# Shaping a minibinder against a Nocardioides SRPBCC protein

How does a small helical protein hold on to a surface that is mostly greasy but edged with positive charge? This site, on an SRPBCC family protein from Nocardioides, combines a largely hydrophobic helical stretch with a tryptophan, valine-bearing loops and flanking arginines. A binder must cover the nonpolar parts without burying charges unpaired.

Target sequence: MEMPHTPEQAFTYLVDPRNRPEWQSSLLSVDVPDDEEPHLGQAWTELTVVGVRPSLVVTELVPYRTWAEVGTWRGVRASLRLRFTAMSGGCRVTAEGEVSGSGLYAVAAGSSGLLAKRAIAADLRTAGHRIAARLEGPPNE

Starting binder, 75 residues: MTREERIARRRALVDEYFRLILERYRRENGDDVDEEDVRAVRQLVALLRVQVLPFLPDVSEELEREMRELIEELR

Predicted complex (target, then binder):
């Protein structure tokens, strides 16, 4: 996914869990301390539009280059890694993810992972628009 | 094919796949099936139906093919 924003702009917006409901269509809210800056090992919970409440933790954070998280909910575990590559006119954001589970969740995780991966690509497009809106809104105030 | 018809078809594939998974799991595990886990898996299906399928318009044919392949493996 390519954006007309620097790696710093994209990274700063995407890795902050407080911004996540703005761009991830599945989320109603996040429960994270409002005074925490993003950091390795940061943990929070999310509330989805259907009541699924995963727990998340940051597993990798290399400023402006790489960010990763692992989410768990009941017997499901999902990982997501974002890589930020500078390019002419902006940034390429690459998403990699896996979903796995135990027992009944193991079989369900395969299909959920494929669908979730495609939804993440669409959500990143939304994030690009949200970043653009933030950059434009304040200047007239 | 309309957007509504594509969404309905994709929902039907997801519903059929999870129905077959649940049937297979119950057959293999009998009375050891945890009904809370069954409810949780249905909640995951609801999540897919509400938040994922409507936002995958162009890539859905490839995904539908993959889902049909998974369904055939379960039958």
């Amino acid at each position: 996914m390519e954006m007309p924003h620097t790696p710093e702009q994209a990274f700063t917006y995407l890795v902050d869990p407080r911004n996540r409901p703005e761009w991830q269509s599945s989320l109603l809210s996040v429960d994270v301390p409002d005074d925490e800056e993003p950091h390795l090992g940061q943990a929070w919970t999310e509330l989805t539009v259907v009541g699924v409440r995963p727990s998340l933790v940051v597993t990798e954070l290399v400023p402006y280059r790489t960010w990763a998280e692992v989410g768990t909910w009941r017997g499901v575990r999902a990982s997501l890694r974002l890589r930020f590559t500078a390019m002419s006119g902006g940034c390429r954001v690459t998403a990699e993810g896996e979903v796995s589970g135990s027992g009944l969740y193991a079989v369900a995780a395969g299909s959920s992972g494929l669908l979730a991966k495609r939804a993440i690509a669409a959500d990143l497009r939304t994030a690009g628009h949200r970043i653009a809106a933030r950059l434009e809104g304040p200047p007239n105030e | 094919m309309t957007r509504e018809e594509r969404i309905a078809r994709r929902r039907a594939l997801v519903d059929e796949y999870f129905r077959l998974i649940l049937e297979r799991y119950r057959r293999e595990n009998g009375d050891d099936v945890d009904e809370e886990d069954v409810r949780a898996v249905r909640q995951l299906v609801a999540l897919l139906r509400v938040q994922v399928l409507p936002f995958l318009p162009d890539v859905s044919e490839e995904l539908e093919r993959e889902m049909r392949e998974l369904i055939e493996e379960l039958r």

All structures and binding outcomes here are computed by a model, and none is measured in an assay. Each round makes substitutions in the template, meaning the best binder so far, and compares the variant with it.

## Round 1: Q43R and V52L

What consequence do Q43R and V52L have for binding?

Result: Essentially none is predicted, and the template stays. In the binder's second helix, Gln43 hydrogen-bonds to the backbone of target Val50 and rests against target Val52 and Trp73. Arginine only grazes that region, so these contacts seem dispensable. At binder position 52, leucine meets target Leu115 just as valine does.

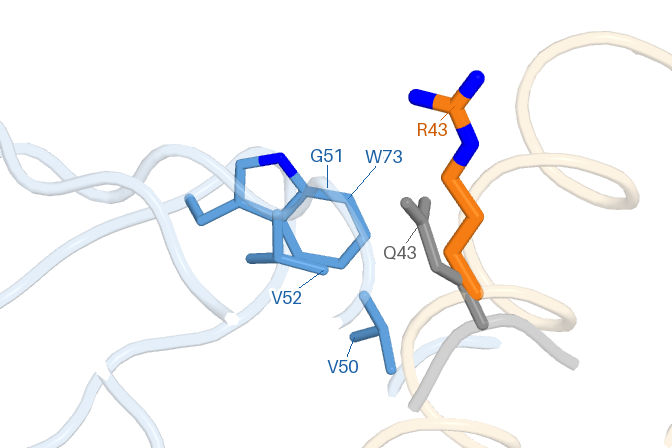
Q43R near target Val50, Gly51, Val52 and Trp73, with the old side chain gray, the new one orange and target residues blue. Dashes in these pictures mark polar contacts in a single prediction; some don't hold up in repeat predictions, and the text doesn't count them.

## Round 2: D37E and L44D

If we make D37E and L44D, do we lose affinity?

Result: Yes, predicted affinity falls. Binder Asp37 hydrogen-bonds to target Tyr105, while binder Leu44 lightly brushes target Trp73, Val76 and Tyr105. The variant cannot be placed reliably. A carboxylate in the nonpolar surroundings of position 44 is a plausible cost, though lengthening the acid at 37 may also matter.

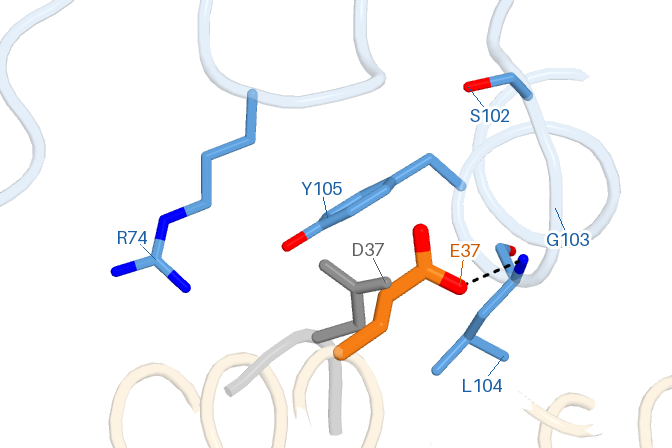
D37E near target Arg74, Leu104 and Tyr105.

## Round 3: E66A and M67D

Would E66A with M67D be a step backward?

Result: No, the prediction is more like standing still, and neither is kept. In the binder's loop region, Glu66 only skims target Leu114 and Met67 has no lasting contact, so there may be little to lose. The variant's placement is uncertain.

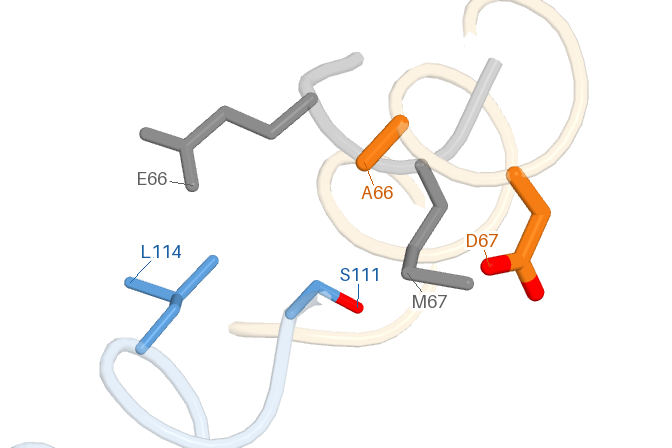
E66A and M67D near target Ser111 and Leu114.

## Round 4: V50S and L56D

What do V50S and L56D do to binding?

Result: Nothing notable; predicted binding holds steady, and so does the template. Binder Val50 touches the target's own Val50, and binder Leu56 lies against target Arg118. Both become polar, but without a trustworthy pose we cannot tell whether the aspartate pairs with that arginine.

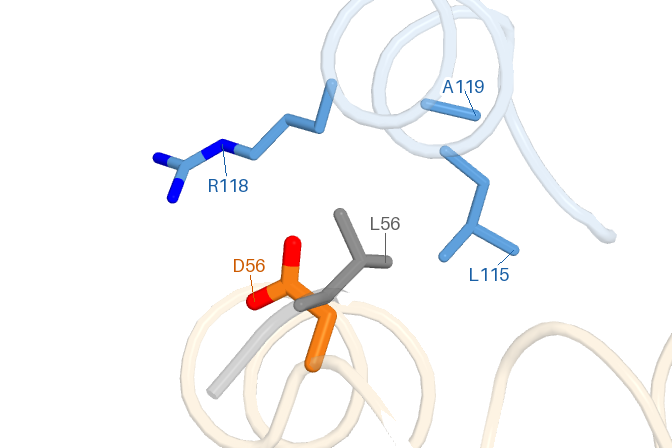
L56D near target Leu115, Arg118 and Ala119.

## Round 5: I21R and V52L

Would I21R and V52L leave the binder binding any differently from the template?

Result: No, essentially no differently in the model, so neither is adopted. Arginine replaces isoleucine in the binder's first helix and still lies against target Val107, presumably using its hydrocarbon stem. Binder Leu52 again meets target Leu115. Binder Phe18 gains contact with target Val107, while binder Gln43 leaves target Trp73.

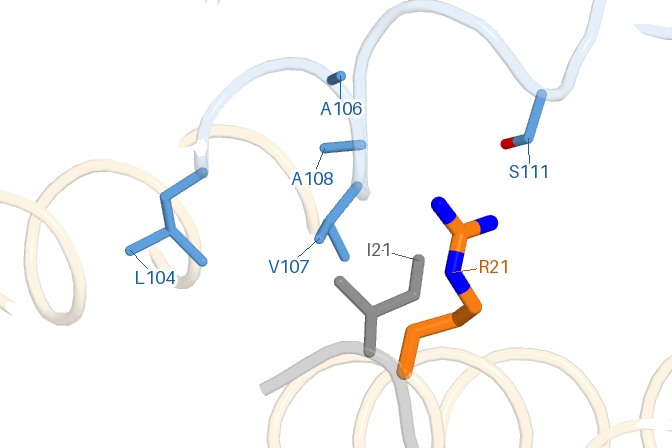
I21R near target Leu104, Val107 and Ala108.

## Round 6: Y17V and L47K

Is the Y17V, L47K variant an upgrade or a downgrade?

Result: A predicted downgrade. Valine cannot make the hydrogen bond from binder Tyr17 to target Ser111, and lysine brings a charge where binder Leu47 covers target Val50. Either could hurt, and the variant has no dependable pose to inspect.

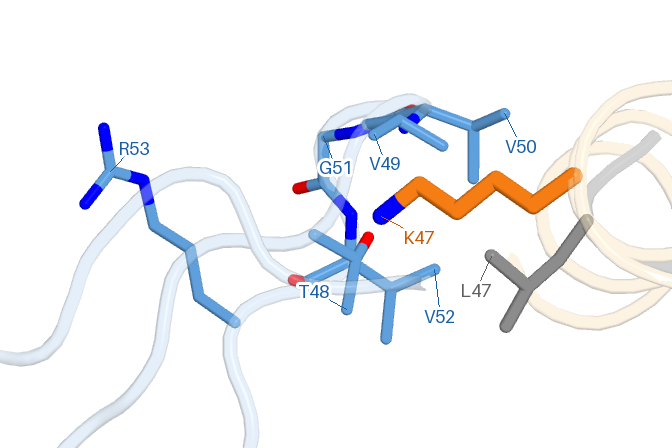
L47K near target Val49, Val50 and Gly51, with the variant laid onto the earlier design's pose.

## Round 7: E36W and Q43W

What consequence do E36W and Q43W have for binding?

Result: Binding is predicted to weaken. Binder Glu36 sits at the fringe of target Arg74 and Tyr105, and binder Gln43 lies beside target Val50 and Trp73. Two bulky indole rings may fit poorly here, but the model finds no convincing arrangement to confirm this.

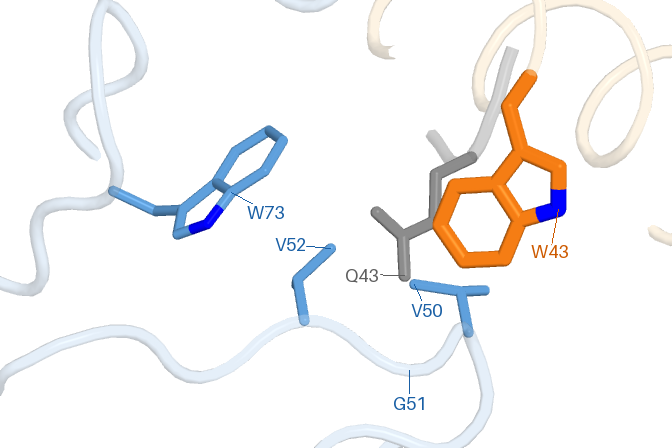
Q43W near target Val50, Val52 and Trp73.

## Round 8: I21K and L44F

If we make I21K and L44F, do we lose affinity?

Result: No, predicted affinity rises greatly, and this variant becomes the template. Where binder Leu44 makes only glancing contact, phenylalanine settles against target Val50, Trp73 and Ala108. Binder Lys21 keeps isoleucine's contact with target Val107 and adds Leu104.

The binder shifts: its Tyr17 now hydrogen-bonds to the backbone of target Ala106, its Phe18 reaches target Leu104, and its Gln43 loses contacts. An aromatic ring filling underused hydrophobic space is an attractive explanation, but the two substitutions are not tested apart.

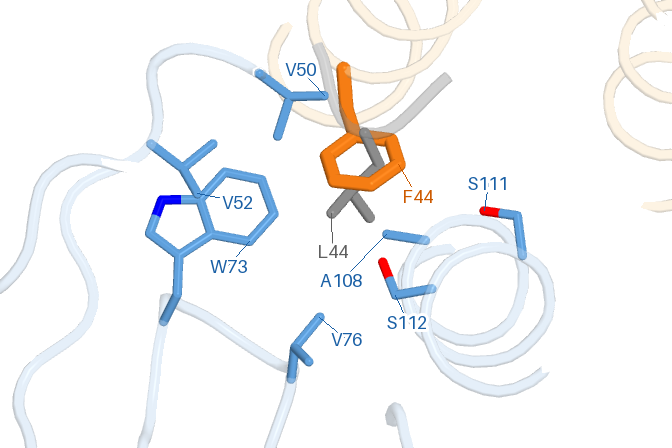
L44F among target Val50, Trp73, Ala108 and Ser112.

## Round 9: Y17P and E66M

Would Y17P with E66M be a step backward?

Result: No, predicted binding stays about level, and the template stands. Proline gives up binder Tyr17's contacts with target Ala106 and Val107. Methionine keeps binder Glu66's contact with target Leu114 but loses its salt bridges to target Lys117 and Arg118. The pose shifts, and new hydrogen bonds from binder Lys21 and Tyr25 to the target backbone may compensate.

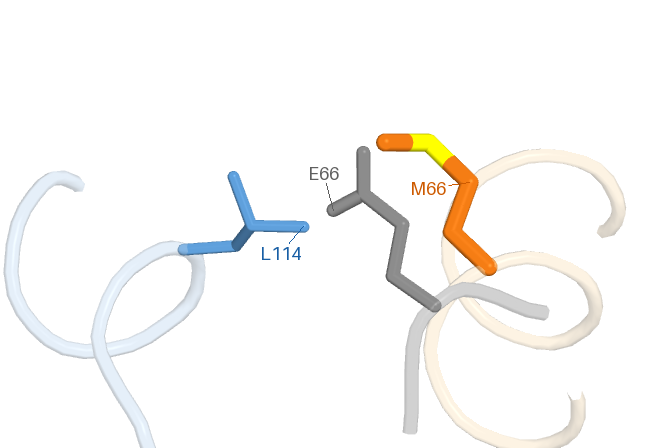
E66M near target Leu114, with the old binder laid onto the new pose.

## Round 10: K21M and L48G

What do K21M and L48G do to binding?

Result: They sharply weaken predicted binding. Binder Met21 touches target Val107 but no longer Leu104. Glycine removes the side chain with which binder Leu48 meets target Val50, and it also tends to destabilize helices. The pose moves, and binder Tyr17 and Phe18 lose contacts, suggesting a disturbance beyond the two positions.

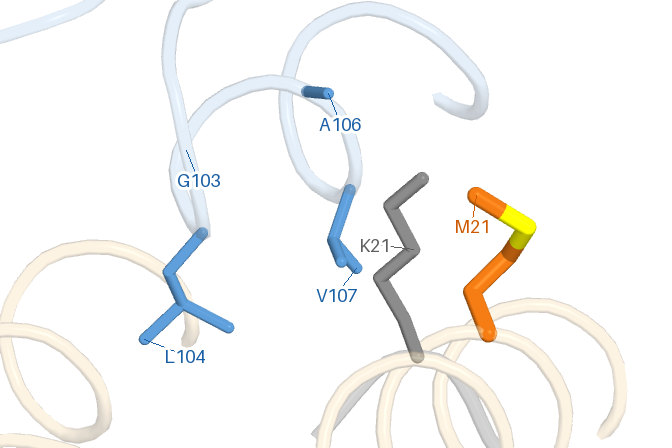
K21M near target Leu104 and Val107.

## Round 11: E62A and E66V

Would E62A and E66V leave the binder binding any differently from the template?

Result: Yes, far more weakly, according to the model. Both binder glutamates form salt bridges with target Arg118, and Glu66 also pairs with target Lys117. Ala62 makes no stable contact, Val66 retains only target Leu114, and the binder shifts. Since round 9 tolerates losing Glu66, the cost may lie in losing Glu62, or both acids at once.

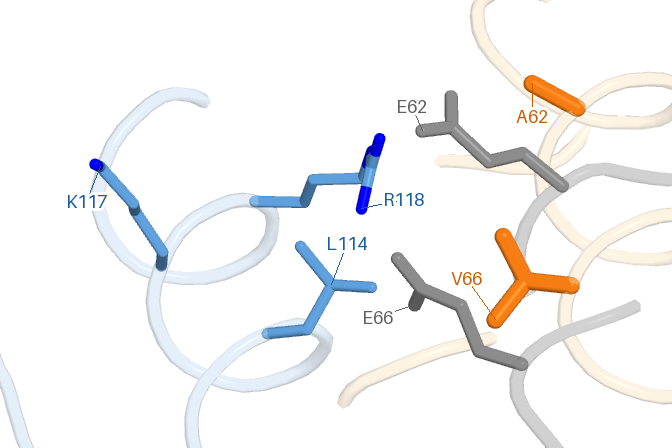
E66V and E62A near target Leu114, Lys117 and Arg118.

## Round 12: L22F and E66A

Is the L22F, E66A variant an upgrade or a downgrade?

Result: A large predicted downgrade, with no reliable pose. Binder Leu22 rests against target Leu104, where a larger ring might crowd the fit. Alanine removes binder Glu66's salt bridges, but their loss is tolerated in round 9, which casts some suspicion on L22F without isolating it.

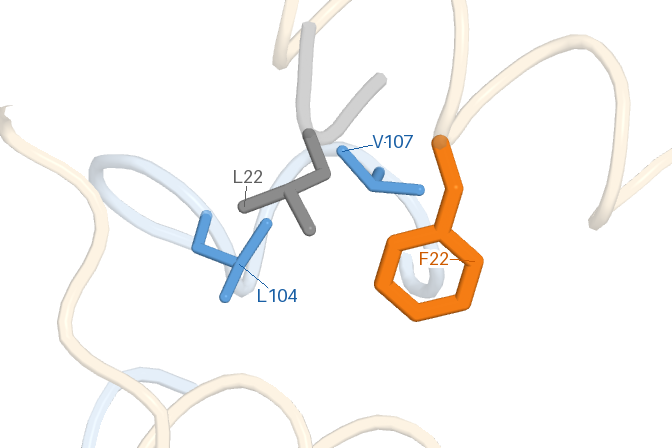
L22F near target Leu104 and Val107.

## Round 13: R10Y and L47A

What consequence do R10Y and L47A have for binding?

Result: Predicted binding becomes stronger, and both join the template. Neither arginine nor tyrosine at binder position 10 holds a steady contact here, while binder Ala47 still touches target Val50 as leucine does. Binder Phe44 adds target Val52 and Ser112, and binder Ala40 gains target Trp73, although binder Leu48 leaves target Val50. The smaller residue at 47 may let the second helix seat better.

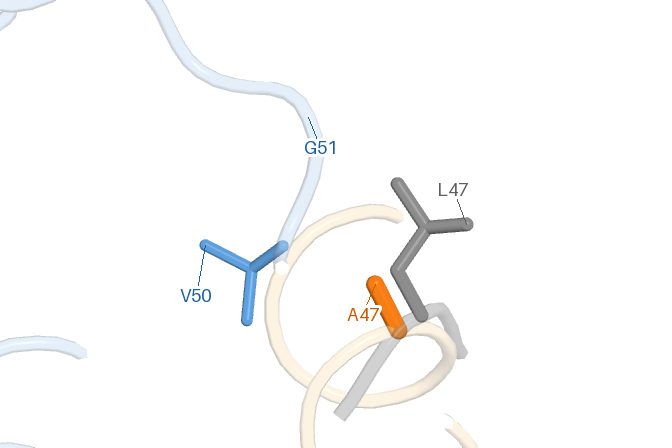
L47A near target Val50 and Gly51.

## Round 14: E36D and L48F

If we make E36D and L48F, do we lose affinity?

Result: No, the model predicts a gain, and both are carried forward. Binder Asp36 preserves glutamate's salt bridge to target Arg74 with a shorter side chain. Binder Phe48 covers target Ser111 and Ser112 but gives up leucine's contact with Leu115.

Elsewhere, binder Tyr17 nestles against target Ala106 and binder Pro57 against target Arg118, while binder Arg39 comes near the like-charged target Arg74. A flat ring may suit the small serines, but these mixed changes do not clearly explain the gain.

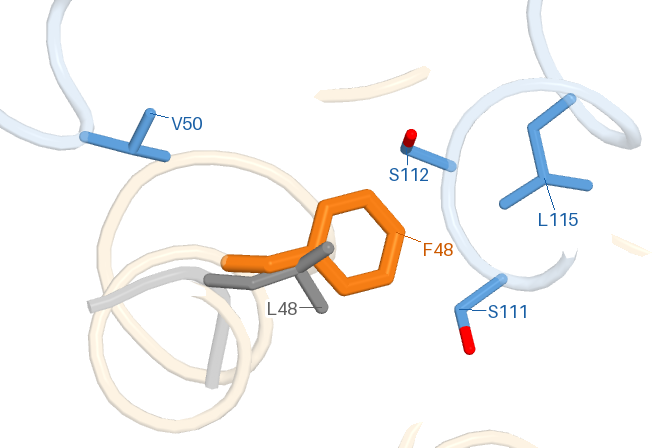
L48F near target Ser111, Ser112 and Leu115.

## Round 15: F48Y and V52I

Would F48Y with V52I be a step backward?

Result: Yes, predicted binding worsens. Binder Tyr48 keeps phenylalanine's contacts, adds target Leu115 and hydrogen-bonds to the backbone of target Ser111. Binder Ile52 presses on target Val49 and Val50, which valine only brushes. However, binder Tyr17 loses target Ala106, and binder Leu56 loses target Ala119. Local gains may come at the expense of the wider fit.

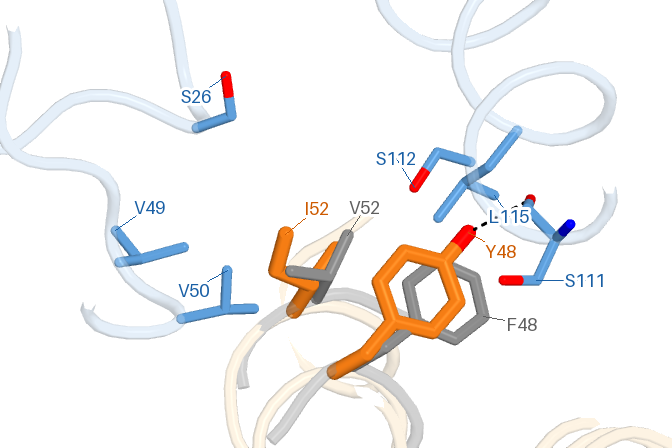
F48Y and V52I near target Val49, Val50, Ser111 and Leu115.

## Round 16: Y17R and D36S

What do Y17R and D36S do to binding?

Result: They greatly weaken predicted binding. Binder Arg17 keeps the hydrogen bond to target Ala106 but loses tyrosine's packing against Ala106 and Val107. Serine cannot replace binder Asp36's salt bridge to target Arg74. Binder Tyr10 also loses a hydrogen bond that it makes, in this template, to the backbone of target Ser111. Because round 9 tolerates proline at 17, lost ring packing is unlikely to be the whole explanation.

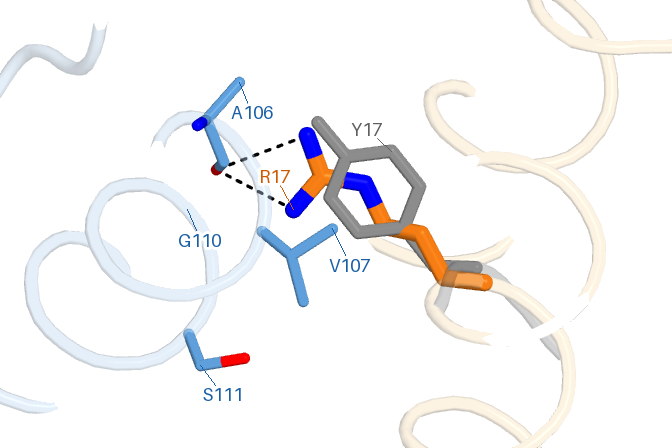
Y17R near target Ala106, Val107 and Ser111.

## Round 17: V41M and S60Q

Would V41M and S60Q leave the binder binding any differently from the template?

Result: Yes, much more weakly in the prediction. Binder Val41 fits against target Leu104, Tyr105 and Val107; methionine adds Trp73 and Ala108, but binder Tyr17 and Ala40 lose contacts. Binder Gln60 lacks the hydrogen bond that serine's backbone makes to target Arg118. Crowding at 41 or a rearranged loop could be responsible.

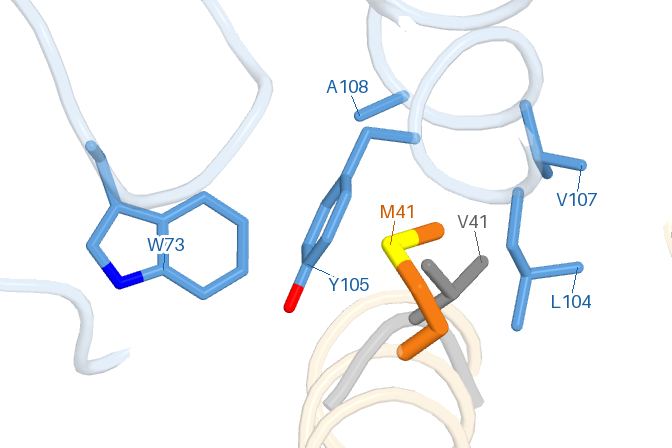
V41M among target Trp73, Leu104, Tyr105, Val107 and Ala108.

## Round 18: F48M and E64Q

Is the F48M, E64Q variant an upgrade or a downgrade?

Result: A steep predicted downgrade. Binder Met48 trades phenylalanine's contact with target Ser111 for Val50 and Leu115. Binder Glu64 lies against target Leu114 and Leu115 and pairs with Arg118, whereas neutral glutamine holds none of these contacts. Binder Glu62 picks up a salt bridge to that arginine, but binder Pro57 and Asp58 let go of it, so a disrupted loop may contribute.

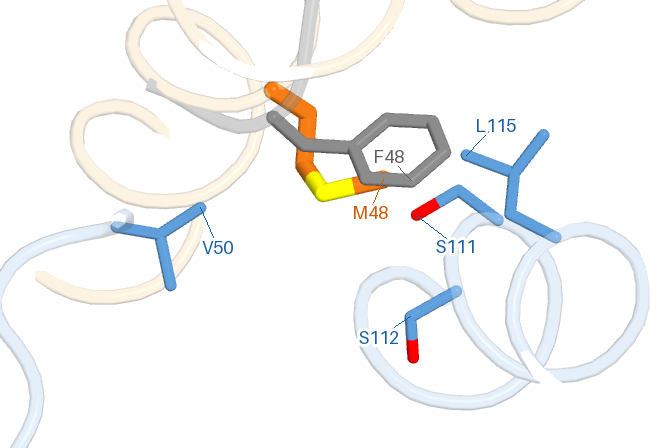
F48M near target Val50, Ser111, Ser112 and Leu115.

## Round 19: Y10K and A47I

What consequence do Y10K and A47I have for binding?

Result: Predicted binding becomes much weaker, and the template stays. Lysine loses binder Tyr10's hydrogen bond to target Ser111 and its packing against target Leu115. Binder Ile47 still touches target Val50, but binder Phe44 loses target Ser112. This roughly reverses round 13, supporting tyrosine at 10 with a small residue at 47 without separating their effects.

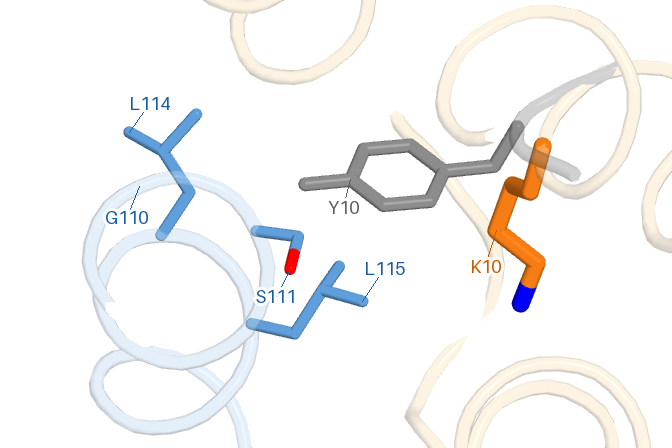
Y10K near target Ser111, Leu114 and Leu115.

## The final design

The best design comes from round 14 and carries R10Y, I21K, E36D, L44F, L47A and L48F. It is predicted to bind far better than the starting binder, with a confidently modelled interface.

Final sequence: MTREERIARYRALVDEYFRLKLERYRRENGDDVDEDDVRAVRQFVAAFRVQVLPFLPDVSEELEREMRELIEELR

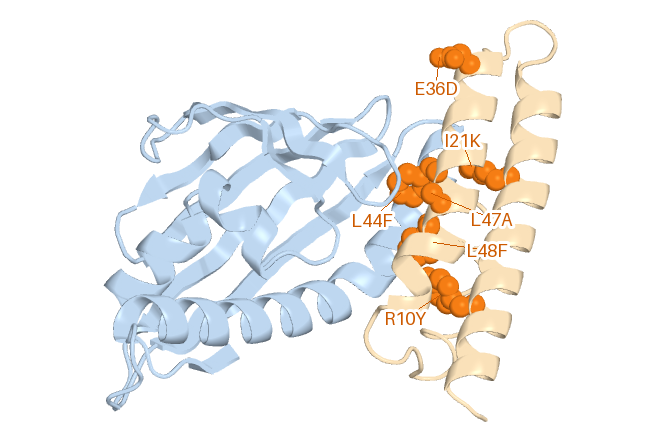
The whole final complex, with the target pale blue, the binder pale orange and side chains that differ from the start as orange spheres.

## What this target wants from a binder

The predictions favor a hydrophobic center on the binder's second helix. Phe44 spans target Val50, Trp73, Ala108 and Ser112, and Phe48 covers target Ser111 and Ser112. Compact neighbors complete the fit: binder Ala40 against target Trp73, Val41 against target Leu104, and Ala47 against target Val50.

On the first helix, the favored design uses Tyr10 and Tyr17 to combine packing with hydrogen bonds to the target backbone, though Tyr17 appears replaceable in one pose. Binder Phe18, Leu22, Tyr25 and Lys21 cover the patch around target Leu104 and Val107.

At the edges, the predictions favor acids facing the target's arginines: binder Asp36 and Asp37 at target Arg74, and binder Glu64, helped by the backbone of Asp58 and Ser60, at target Arg118.

They disfavor variants that put charge at binder positions 44 or 47, add bulk at 22, 41 or 47, replace the phenylalanine at 48, or strip the acids that pair with these arginines. Because substitutions come in pairs, each preference is an inference, and added contacts at one position are no guarantee of better predicted binding.